The target is a nuclear transport factor 2 family protein from Pinirhizobacter soli.

Target sequence (residues written without a prefix): MKYLAVAAALLTLSVAHQGQAAESCVTATEHSEVAIQQLEESWSRAYWTGDTAFLQCLYAPKLLSADSRGKLTSKEDDIASSLKNRGKQWTSNQHAYQRTIKIFGNTAVATSFKGDDAHGFRVTDIYEYDGKQWHAIFSQDTKY

Starting antibody Fv (heavy chain H: and light chain L:, each numbered sequentially): VH: QVQLVESGPGRVKPSQTLSLTCTVSGDSVSDIEYEWNWIRQPAGKELEWIGRIDSDGSTLYNPSLKSRVTISVDRSKNEFSLTLNSVTAADTAVYFCGRQYNADYFDYWGQGTLVTVSS VL: AIQMTQSPSTLSASVGDRVTITCRASQDIAYLLAWYQQKPGKAPKLLIYDISTLQSGVPTRFSGSGSGTEFTLTISSLQPDDFASYYCQQSLLGDTFGRGTKVEIK

Co-folded model of the target and the binder:
């Protein structure tokens, strides 16, 4: 979920602070599995380092997340929780592995593992292509 | 059942280093969903968060203590430790270790160990 | 640093009373607010996390509410086991506890 998070975008909007995104924010514009694989790395990096600017761009307003305990969270909740990671270095322990990506029209499904053999979870992420770029609409952690 | 148990000396002399170990059972210090914390409470006073270490070894410390604190993990023993340098009487407290879910809430605590800083 | 202002510091109550404890954060902490109960000589025990989610095994007479910067712990009908100190905690930027509210028998 890393390394394609470089937004070429500038924040040019002068509207209310709440929820406004830059016109030129960029997630992944290519309609391909490689683009989704790179977006998965960018997401993990952004979340686990508290890069809220990228998460604001990545997350669709309708984002729904389910954590490993079954709690449902929204885009705003997940961005707020990422602030707890501000200042952390991005590490290989937070990279996903055994990733599988499938594209069904304008929907992409990515699954992977995080953690080690004894403790971890399967992550399922769903993206939607809006005609211009991919945005995350769903994430679920399943403990194993 | 998850269990956390603090261990270490009950008395430390002023200007010396306080060292504590928390032994974890029922979960792994490498579990990516949790962070491993030290919290202290002087007698009759407020809980004070000292800091935490996550599964990849990244730490976050209370700014008021950061210059004196080190938290580390020993994955082979399933333990994490606190080192607090240059202690004074103000460091006398009950010290707890705690498991924190996703940098959110503390769901398991040790029973606490009293550390007295005195000559 | 985010400060947590908790009130009252001490509260005298009788069994059966409705008890309300308030916690104010110095800035918006989203949903990242928890409540703990602590009895003398014991570790704190988690009651409520994420403002209003009851921890497993906690009696339903405990409830939490609030948003943003203002939060409340309510005990709907105080029981003998509820005489204890109560602490709020924010986890948005590090971890900060309130100073505590001691609930004493009247």
């Amino acid at each position: 979920m890393k390394y394609l998070a470089v937004a070429a975008a500038l924040l040019t909007l002068s509207v209310a602070h709440q929820g406004q995104a830059a016109e030129s924010c960029v997630t992944a514009t290519e309609h391909s599995e490689v683009a989704i694989q790179q977006l998965e790395e960018s997401w993990s990096r952004a979340y686990w380092t508290g890069d809220t600017a990228f998460l604001q761009c990545l997350y669709a307003p309708k984002l729904l997340s389910a954590d490993s305990r079954g709690k449902l969270t929204s885009k705003e909740d997940d961005i707020a929780s990422s602030l707890k990671n501000r200042g952390k270095q991005w590490t290989s322990n937070q990279h996903a592995y055994q990733r599988t990506i499938k594209i069904f029209g304008n929907t992409a499904v990515a699954t992977s593992f995080k953690g080690d053999d004894a403790h971890g979870f399967r992550v399922t992420d769903i993206y939607e292509y809006d005609g211009k770029q991919w945005h995350a609409i769903f994430s679920q952690d399943t403990k194993y | 059942q998850v269990q956390l148990v603090e261990s270490g000396p009950g008395r430390v002399k002023p200007s010396q280093t306080l060292s504590l170990t928390c032994t974890v059972s029922g979960d792994s210090v490498s579990d990516i969903e949790y962070e491993w914390n030290w919290i202290r409470q002087p007698a009759g006073k407020e809980l004070e968060w000292i800091g935490r270490i996550d599964s990849d070894g990244s730490t976050l410390y209370n700014p008021s203590l950061k210059s004196r604190v080190t938290i580390s993990v020993d994955r082979s023993k399933n333990e994490f430790s606190l080192t607090l340098n240059s202690v004074t009487a103000a460091d006398t407290a009950v010290y707890f270790c705690g498991r924190q879910y996703n940098a959110d809430y503390f769901d398991y605590w040790g029973q606490g160990t009293l550390v007295t800083v005195s000559s | 640093a985010i400060q947590m202002t908790q009130s009252p510091s001490t509260l005298s109550a009788s069994v059966g009373d409705r008890v309300t404890i308030t916690c104010r954060a110095s800035q918006d902490i989203a949903y990242l607010l928890a409540w703990y109960q602590q009895k003398p000589g014991k570790a704190p025990k988690l009651l409520i996390y994420d403002i209003s989610t009851l921890q497993s095994g906690v009696p339903t007479r405990f409830s939490g509410s609030g948003s943003g910067t203002e939060f409340t712990l309510t005990i709907s009908s105080l029981q003998p086991d509820d005489f204890a100190s109560y602490y709020c905690q924010q986890s948005l930027l590090g971890d900060t506890f309130g100073r505590g509210t001691k609930v004493e028998i009247k």

All structures and binding outcomes here were predicted computationally, and none was measured in an assay.

## Variant 1: CDR-H2

H:D56Y increased predicted affinity greatly and became the baseline. H:Asp56 had hydrogen-bonded to Thr91 and rested against Thr91 and Asn93, whereas the tyrosine lay across Asn93 and Gln94. This target loop probably offers more to a broad ring than to a small carboxylate. The gain came even though H:Arg52 approached the like-charged Lys88, H:Tyr105 lost its packing with Arg69, and L:Tyr31 lost a hydrogen bond to the Asp77 backbone.

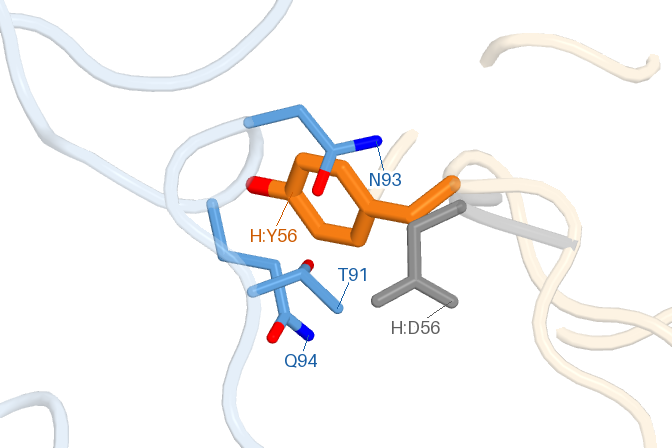
H:D56Y beside Thr91, Asn93 and Gln94, with the old side chain gray, the new one orange and target residues blue. Only one of the repeated predictions is pictured each time, with dashes for its possible hydrogen bonds; some don't hold up in repeat predictions, and the text doesn't count them.

## Variant 2: CDR-H1, H3 and L2

H:Y34H+H:Y101W+H:N102Q+L:D50N left predicted affinity about the same, and the baseline stayed. H:His34 preserved the hydrogen bond to Arg69, and H:Gln102 the backbone hydrogen bond to Lys84. H:Trp101 gave up the tyrosine's hydrogen bonds to Asp67 and Ser68 but lay against Asp67 and Arg69. L:Asn50 touched Lys71 without the former salt bridge. Similar side chains thus retained much of the interface, though gains and losses may have cancelled.

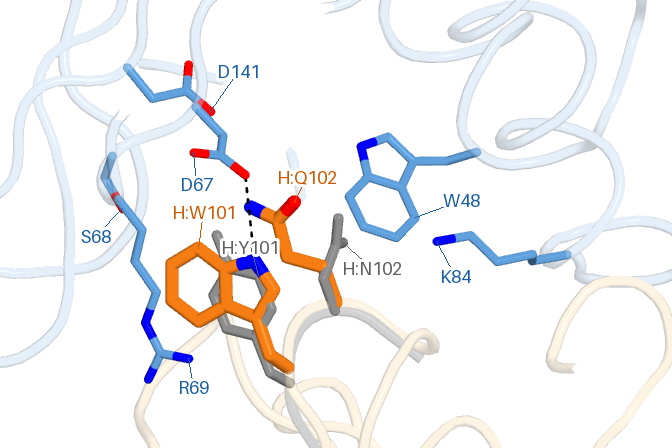
H:Y101W and H:N102Q near Asp67, Ser68, Arg69 and Lys84.

## Variant 3: Heavy-chain loops and CDR-L1

H:Y34D+H:Y56D+H:N102D+L:Y31W was predicted to impair binding severely. The antibody could not be placed reliably, so its new contacts were unknown. The substitutions removed the tyrosine bonded to Arg69 and the ring over Asn93 and Gln94, added charge at H:102, and enlarged the ring beside Lys71 and Asp77. Any of these could have contributed.

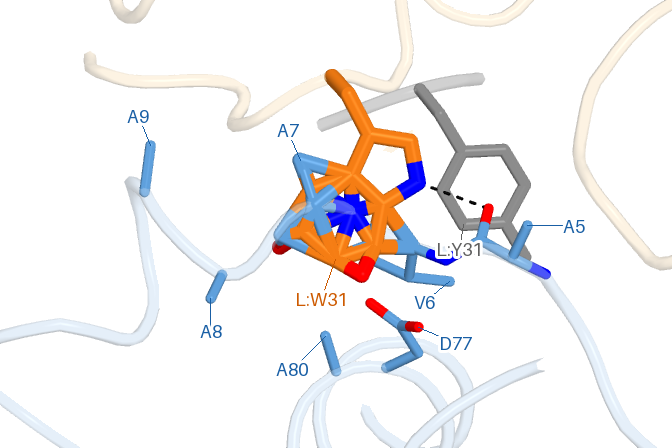
L:Y31W with Asp77, Ala80 and target residues Ala5 to Ala9.

## Variant 4: CDR-H3, L1 and L2

H:Y101W+H:A103E+L:Y31V+L:D50Q came out far behind in the prediction, with no dependable binding orientation. Tryptophan at H:101 had been tolerated in variant 2, which cast suspicion on the others. Glutamate may have crowded the place where H:Ala103 met Lys84, valine offered less surface to Lys71 and Asp77, and glutamine lacked the charge to pair with Lys71.

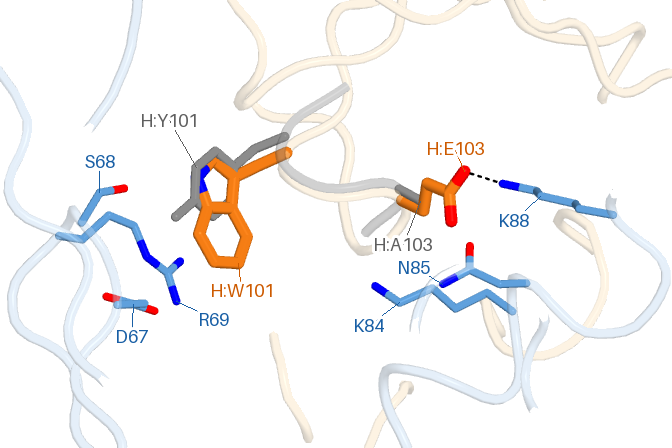
H:Y101W and H:A103E amid Asp67, Ser68, Arg69, Lys84, Asn85 and Lys88.

## Variant 5: CDR-H1, L1 and L3

With H:E33D+L:A30R+L:Y31F+L:L93G, the modelled interface improved, and this became the baseline. L:Ala30 had only grazed Ala80, but arginine reached along the target helix, contacting Glu76 and Ala80 and forming a salt bridge with Asp77. A long, positive side chain suits this acidic patch and plausibly helped, although it was not tested alone.

H:Asp33 kept the Ser68 hydrogen bond and Lys143 salt bridge while losing touch with Phe121. L:Phe31 sat against Lys71 and Asp77 as the tyrosine had, and neither residue at L:93 made a lasting contact. Elsewhere, H:Arg52 left Lys88 and hydrogen-bonded to the Lys84 backbone, while H:Leu60 met Gly87 and Lys88.

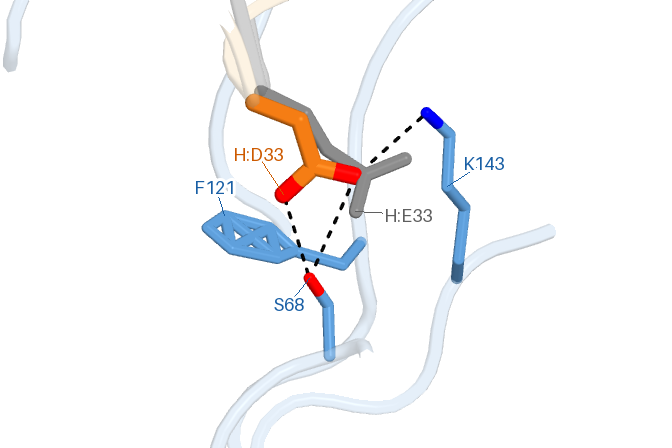
H:E33D beside Ser68, Phe121 and Lys143.

## Variant 6: CDR-H2 and H3

Predicted affinity fell sharply with H:Y56M+H:N102A+H:D104T+H:D107T, and the position of the antibody became uncertain. The variant gave up the ring at H:56 and the carboxylate of H:Asp107, which had paired with Arg69. Both were plausible costs. The other sites were harder to judge, since H:Asn102 had bonded to Lys84 through backbone and H:Asp104 had scarcely reached it.

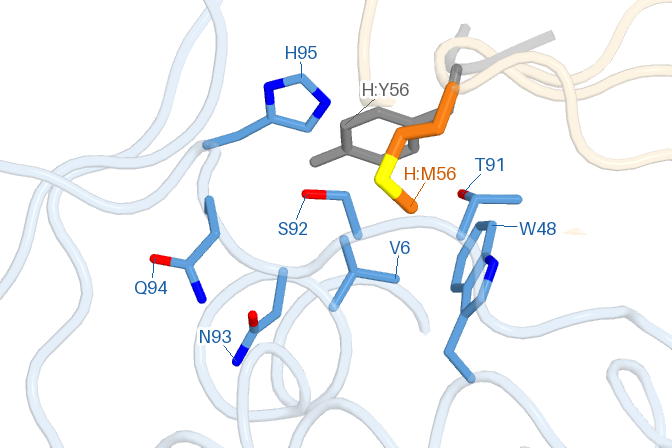
H:Y56M with Trp48 and the stretch from Thr91 to His95.

## Variant 7: CDR-H1, H2 and L1

H:D31S+H:Y56D+H:S58N+L:F31W was predicted to be highly damaging. H:Ser31 only brushed His119, where aspartate had formed a salt bridge with Lys143. Nearby, H:Asp33 lost its Ser68 hydrogen bond and its packing with Lys143, and H:Ser28 left His119. H:Asp56 retained Asn93 but not Gln94. H:Asn58 settled against Lys88 and L:Trp31 kept the phenylalanine's partners, so the loosened CDR-H1 and the missing ring at H:56 were the likelier causes.

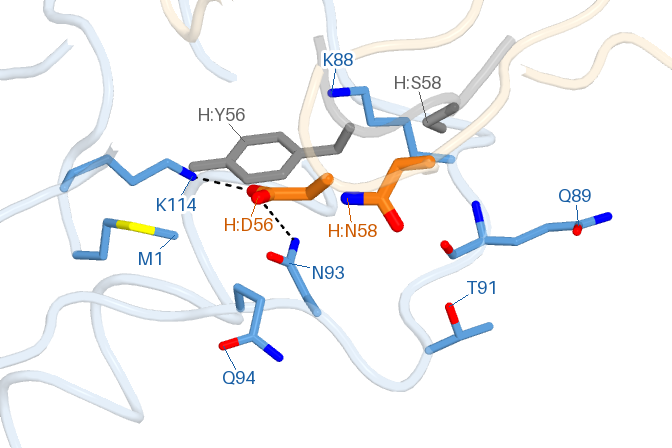
H:Y56D and H:S58N near Lys88, Gln89, Thr91, Asn93 and Gln94.

## Variant 8: CDR-H2, H3 and L1

The modelled interface deteriorated greatly with H:Y56D+H:S58A+H:N102D+L:R30A, and no trustworthy arrangement emerged. The variant removed both the ring over Asn93 and Gln94 and the arginine paired with Asp77. It shared aspartates at H:56 and H:102 with variant 3, suggesting that acid was unwelcome at one or both sites.

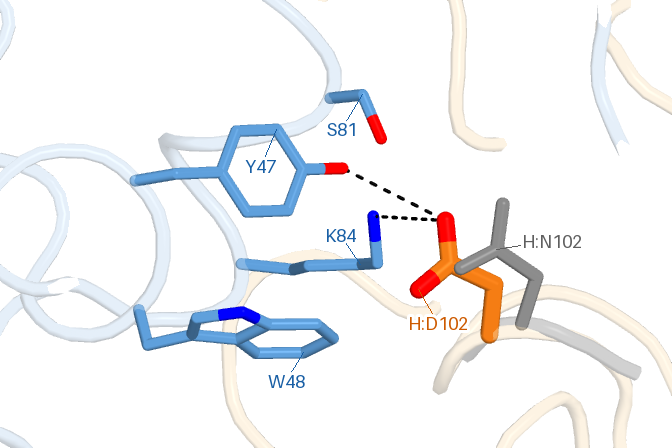
H:N102D with Tyr47, Trp48, Ser81 and Lys84.

## Variant 9: CDR-H2 and H3

H:Y56F+H:L60I+H:A103G+H:D104R came out ahead in the prediction and was carried forward as the baseline. H:Phe56 still covered Asn93 and Gln94, suggesting that the tyrosine hydroxyl was dispensable. At H:104, an aspartate that had grazed Lys84 gave way to an arginine salt-bridged to Asp67. Its neighbour in the loop, H:Tyr101, gained packing with Asp67 and a hydrogen bond to the Ser68 backbone.

These additions may have outweighed several losses: H:Ile60 kept Lys88 but not Gly87, H:Gly103 hardly met Lys84, and L:Leu32 lost contact with that lysine. No single substitution could be credited.

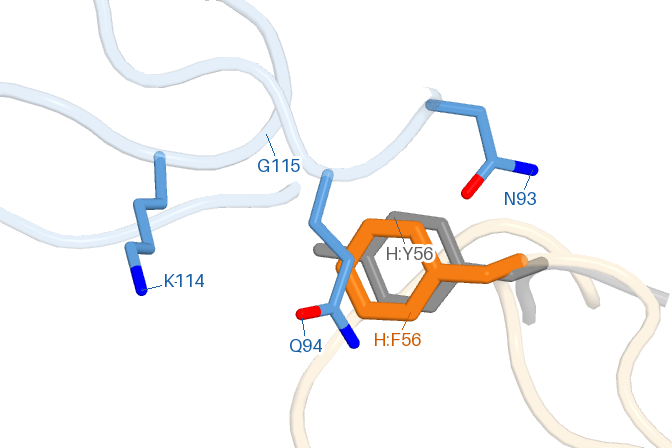
H:Y56F beside Asn93, Gln94, Lys114 and Gly115.

## Variant 10: CDR-H2, H3 and L3

H:F56L+H:S58G+H:N102Y+L:S91I caused a large decrease in predicted affinity. H:Leu56 reached Gln94 but not Asn93, and H:Gly58 lost most of the serine's contact with Lys88. H:Tyr102 leaned against Trp48, abandoning the asparagine's hydrogen bonds to Lys84, while H:Tyr101 lost its bond to the Ser68 backbone. The bulky ring at H:102 may have disturbed CDR-H3. L:Ile91, like the serine before it, only skimmed Lys84.

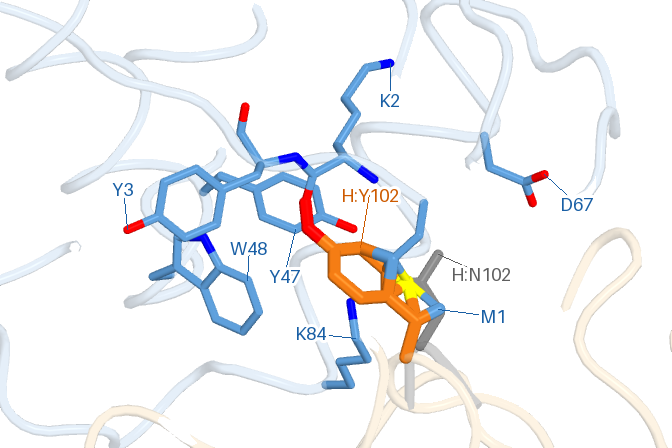
H:N102Y with Tyr47, Trp48, Asp67 and Lys84.

## Variant 11: Heavy-chain loops

H:D31S+H:S58F+H:Y101I+H:G103F was predicted to impair binding greatly, leaving the complex without a reliable geometry. Serine could not replace the H:Asp31 salt bridge to Lys143, and isoleucine lacked the ring and hydroxyl that H:Tyr101 presented to the Asp67–Arg69 segment. The phenylalanines also put bulk where small residues had faced Lys88 and Lys84, possibly causing crowding.

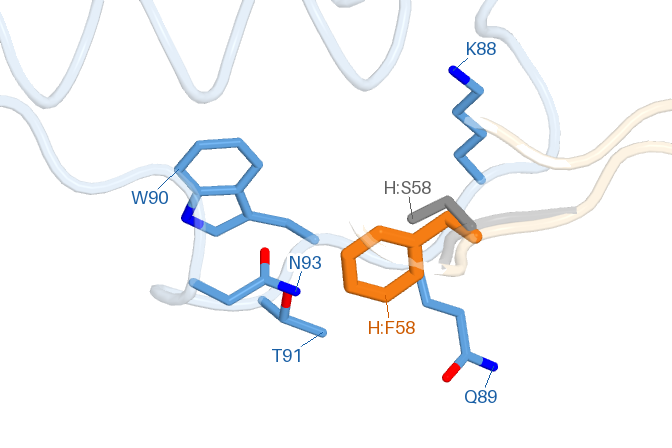
H:S58F, laid onto the baseline's pose, near Lys88, Gln89, Trp90, Thr91 and Asn93.

## Variant 12: CDR-H1 and light-chain loops

H:D33G+L:R30L+L:D50Q+L:L92F fell far behind in the prediction. The antibody bound differently in the model, with L:Leu30 against Arg45 and Trp90, L:Phe92 against Gln38 and Glu41, H:Gly33 just reaching Gln98, and L:Gln50 lacking a steady partner. Gone were these positions' salt bridges to Lys143 and Asp77 and their contacts with Ser68, Lys71, Glu76, Ala80 and Leu83. The charge pairs may have helped fix the original orientation.

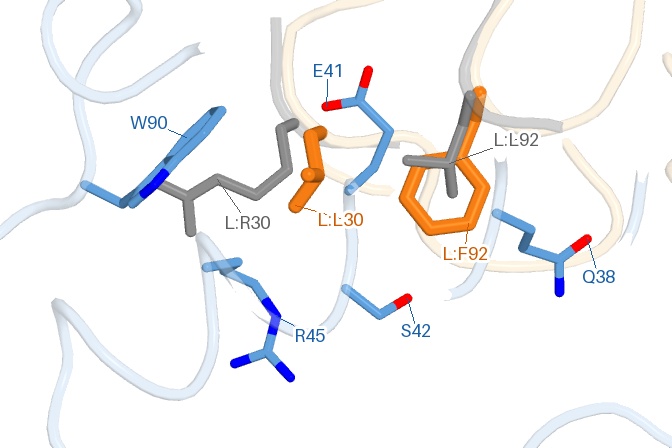
L:R30L and L:L92F near Gln38, Glu41, Ser42, Arg45 and Trp90, with the old binder laid onto the new pose.

## Variant 13: CDR-H3

H:Y101V alone lowered predicted affinity steeply. The tyrosine had lain against Asp67 and Arg69 and hydrogen-bonded to Ser68 and to the backbone of Ser68 and Arg69. Valine merely touched Arg69, which also lost its hydrogen bond with H:Tyr105 and its salt bridge with H:Asp107. A large ring at H:101 therefore seemed to position Arg69 for other partners, consistent with the tolerance of tryptophan in variant 2.

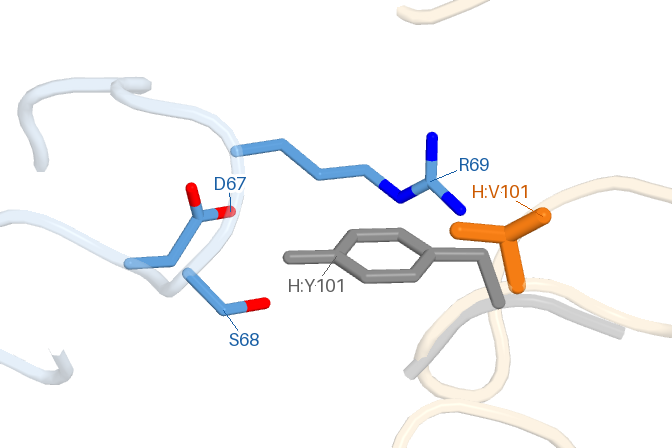
H:Y101V beside Asp67, Ser68 and Arg69.

## Variant 14: CDR-H1, H3 and L1

H:D33E+H:Y101F+H:N102G+L:R30A decreased predicted affinity, though less drastically. H:Phe101 stayed against Arg69 but lost the Asp67 contact and the tyrosine's hydrogen bonds. H:Gly102 kept only the backbone bond to Lys84, and L:Ala30 forfeited the Asp77 salt bridge. H:Glu33 preserved the aspartate's interactions and added Phe121, and L:Leu92 gained a backbone hydrogen bond with Lys84, but these apparently did not compensate.

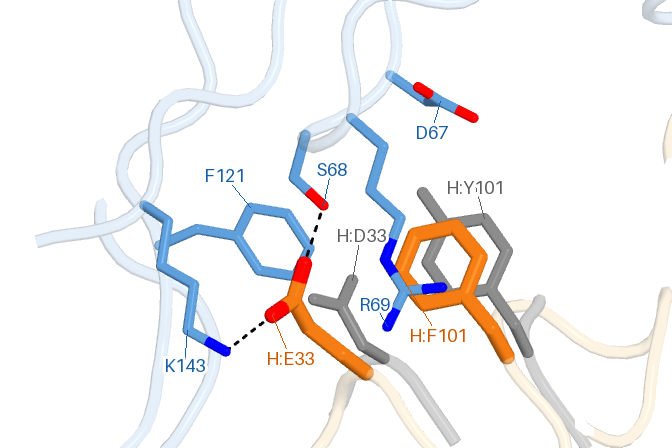
H:D33E and H:Y101F with Asp67, Ser68, Arg69, Phe121 and Lys143.

## What the predictions favored

Variant 9 was the best design overall, with a confidently modelled interface and predicted binding far better than at the start. It carried H:E33D+H:D56F+H:L60I+H:A103G+H:D104R+L:A30R+L:Y31F+L:L93G.

Final sequence: VH: QVQLVESGPGRVKPSQTLSLTCTVSGDSVSDIDYEWNWIRQPAGKELEWIGRIDSFGSTIYNPSLKSRVTISVDRSKNEFSLTLNSVTAADTAVYFCGRQYNGRYFDYWGQGTLVTVSS VL: AIQMTQSPSTLSASVGDRVTITCRASQDIRFLLAWYQQKPGKAPKLLIYDISTLQSGVPTRFSGSGSGTEFTLTISSLQPDDFASYYCQQSLGGDTFGRGTKVEIK

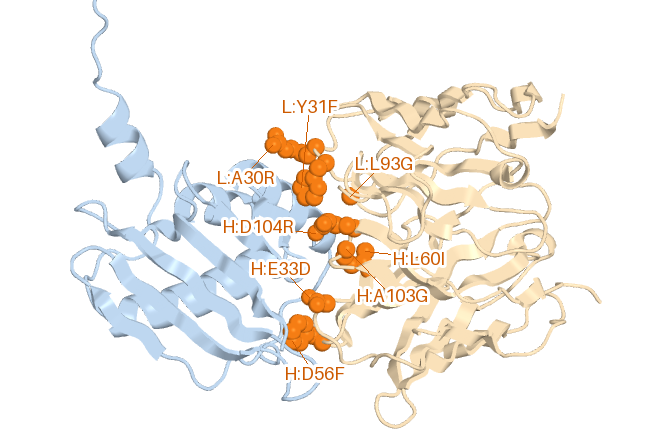
The final complex, with the target pale blue, the binder pale orange and side chains that differ from the start as orange spheres.

The firmest evidence came from single substitutions. The predictions favored an aromatic ring at H:56 over Asn93 and Gln94, and a large ring at H:101 against the Asp67–Arg69 segment, where tyrosine also supplied hydrogen bonds. Arg69 was further held by H:Tyr34, H:Tyr105 and H:Asp107.

The combined variants suggested a preference for complementary charges: acids at H:31 and H:33 for Lys143, and arginines at H:104 for Asp67 and L:30 for Asp77. They also favored a polar amide at H:102 beside Lys84, and small residues at H:58 and H:103.

The predictions argued against aspartate at H:56 and a short, branched side chain at H:101. Less certainly, because other substitutions accompanied them, they disfavored non-aromatic hydrophobic residues at H:56, acid or a bulky ring at H:102, and removal of the charges facing Arg69, Asp77 and Lys143.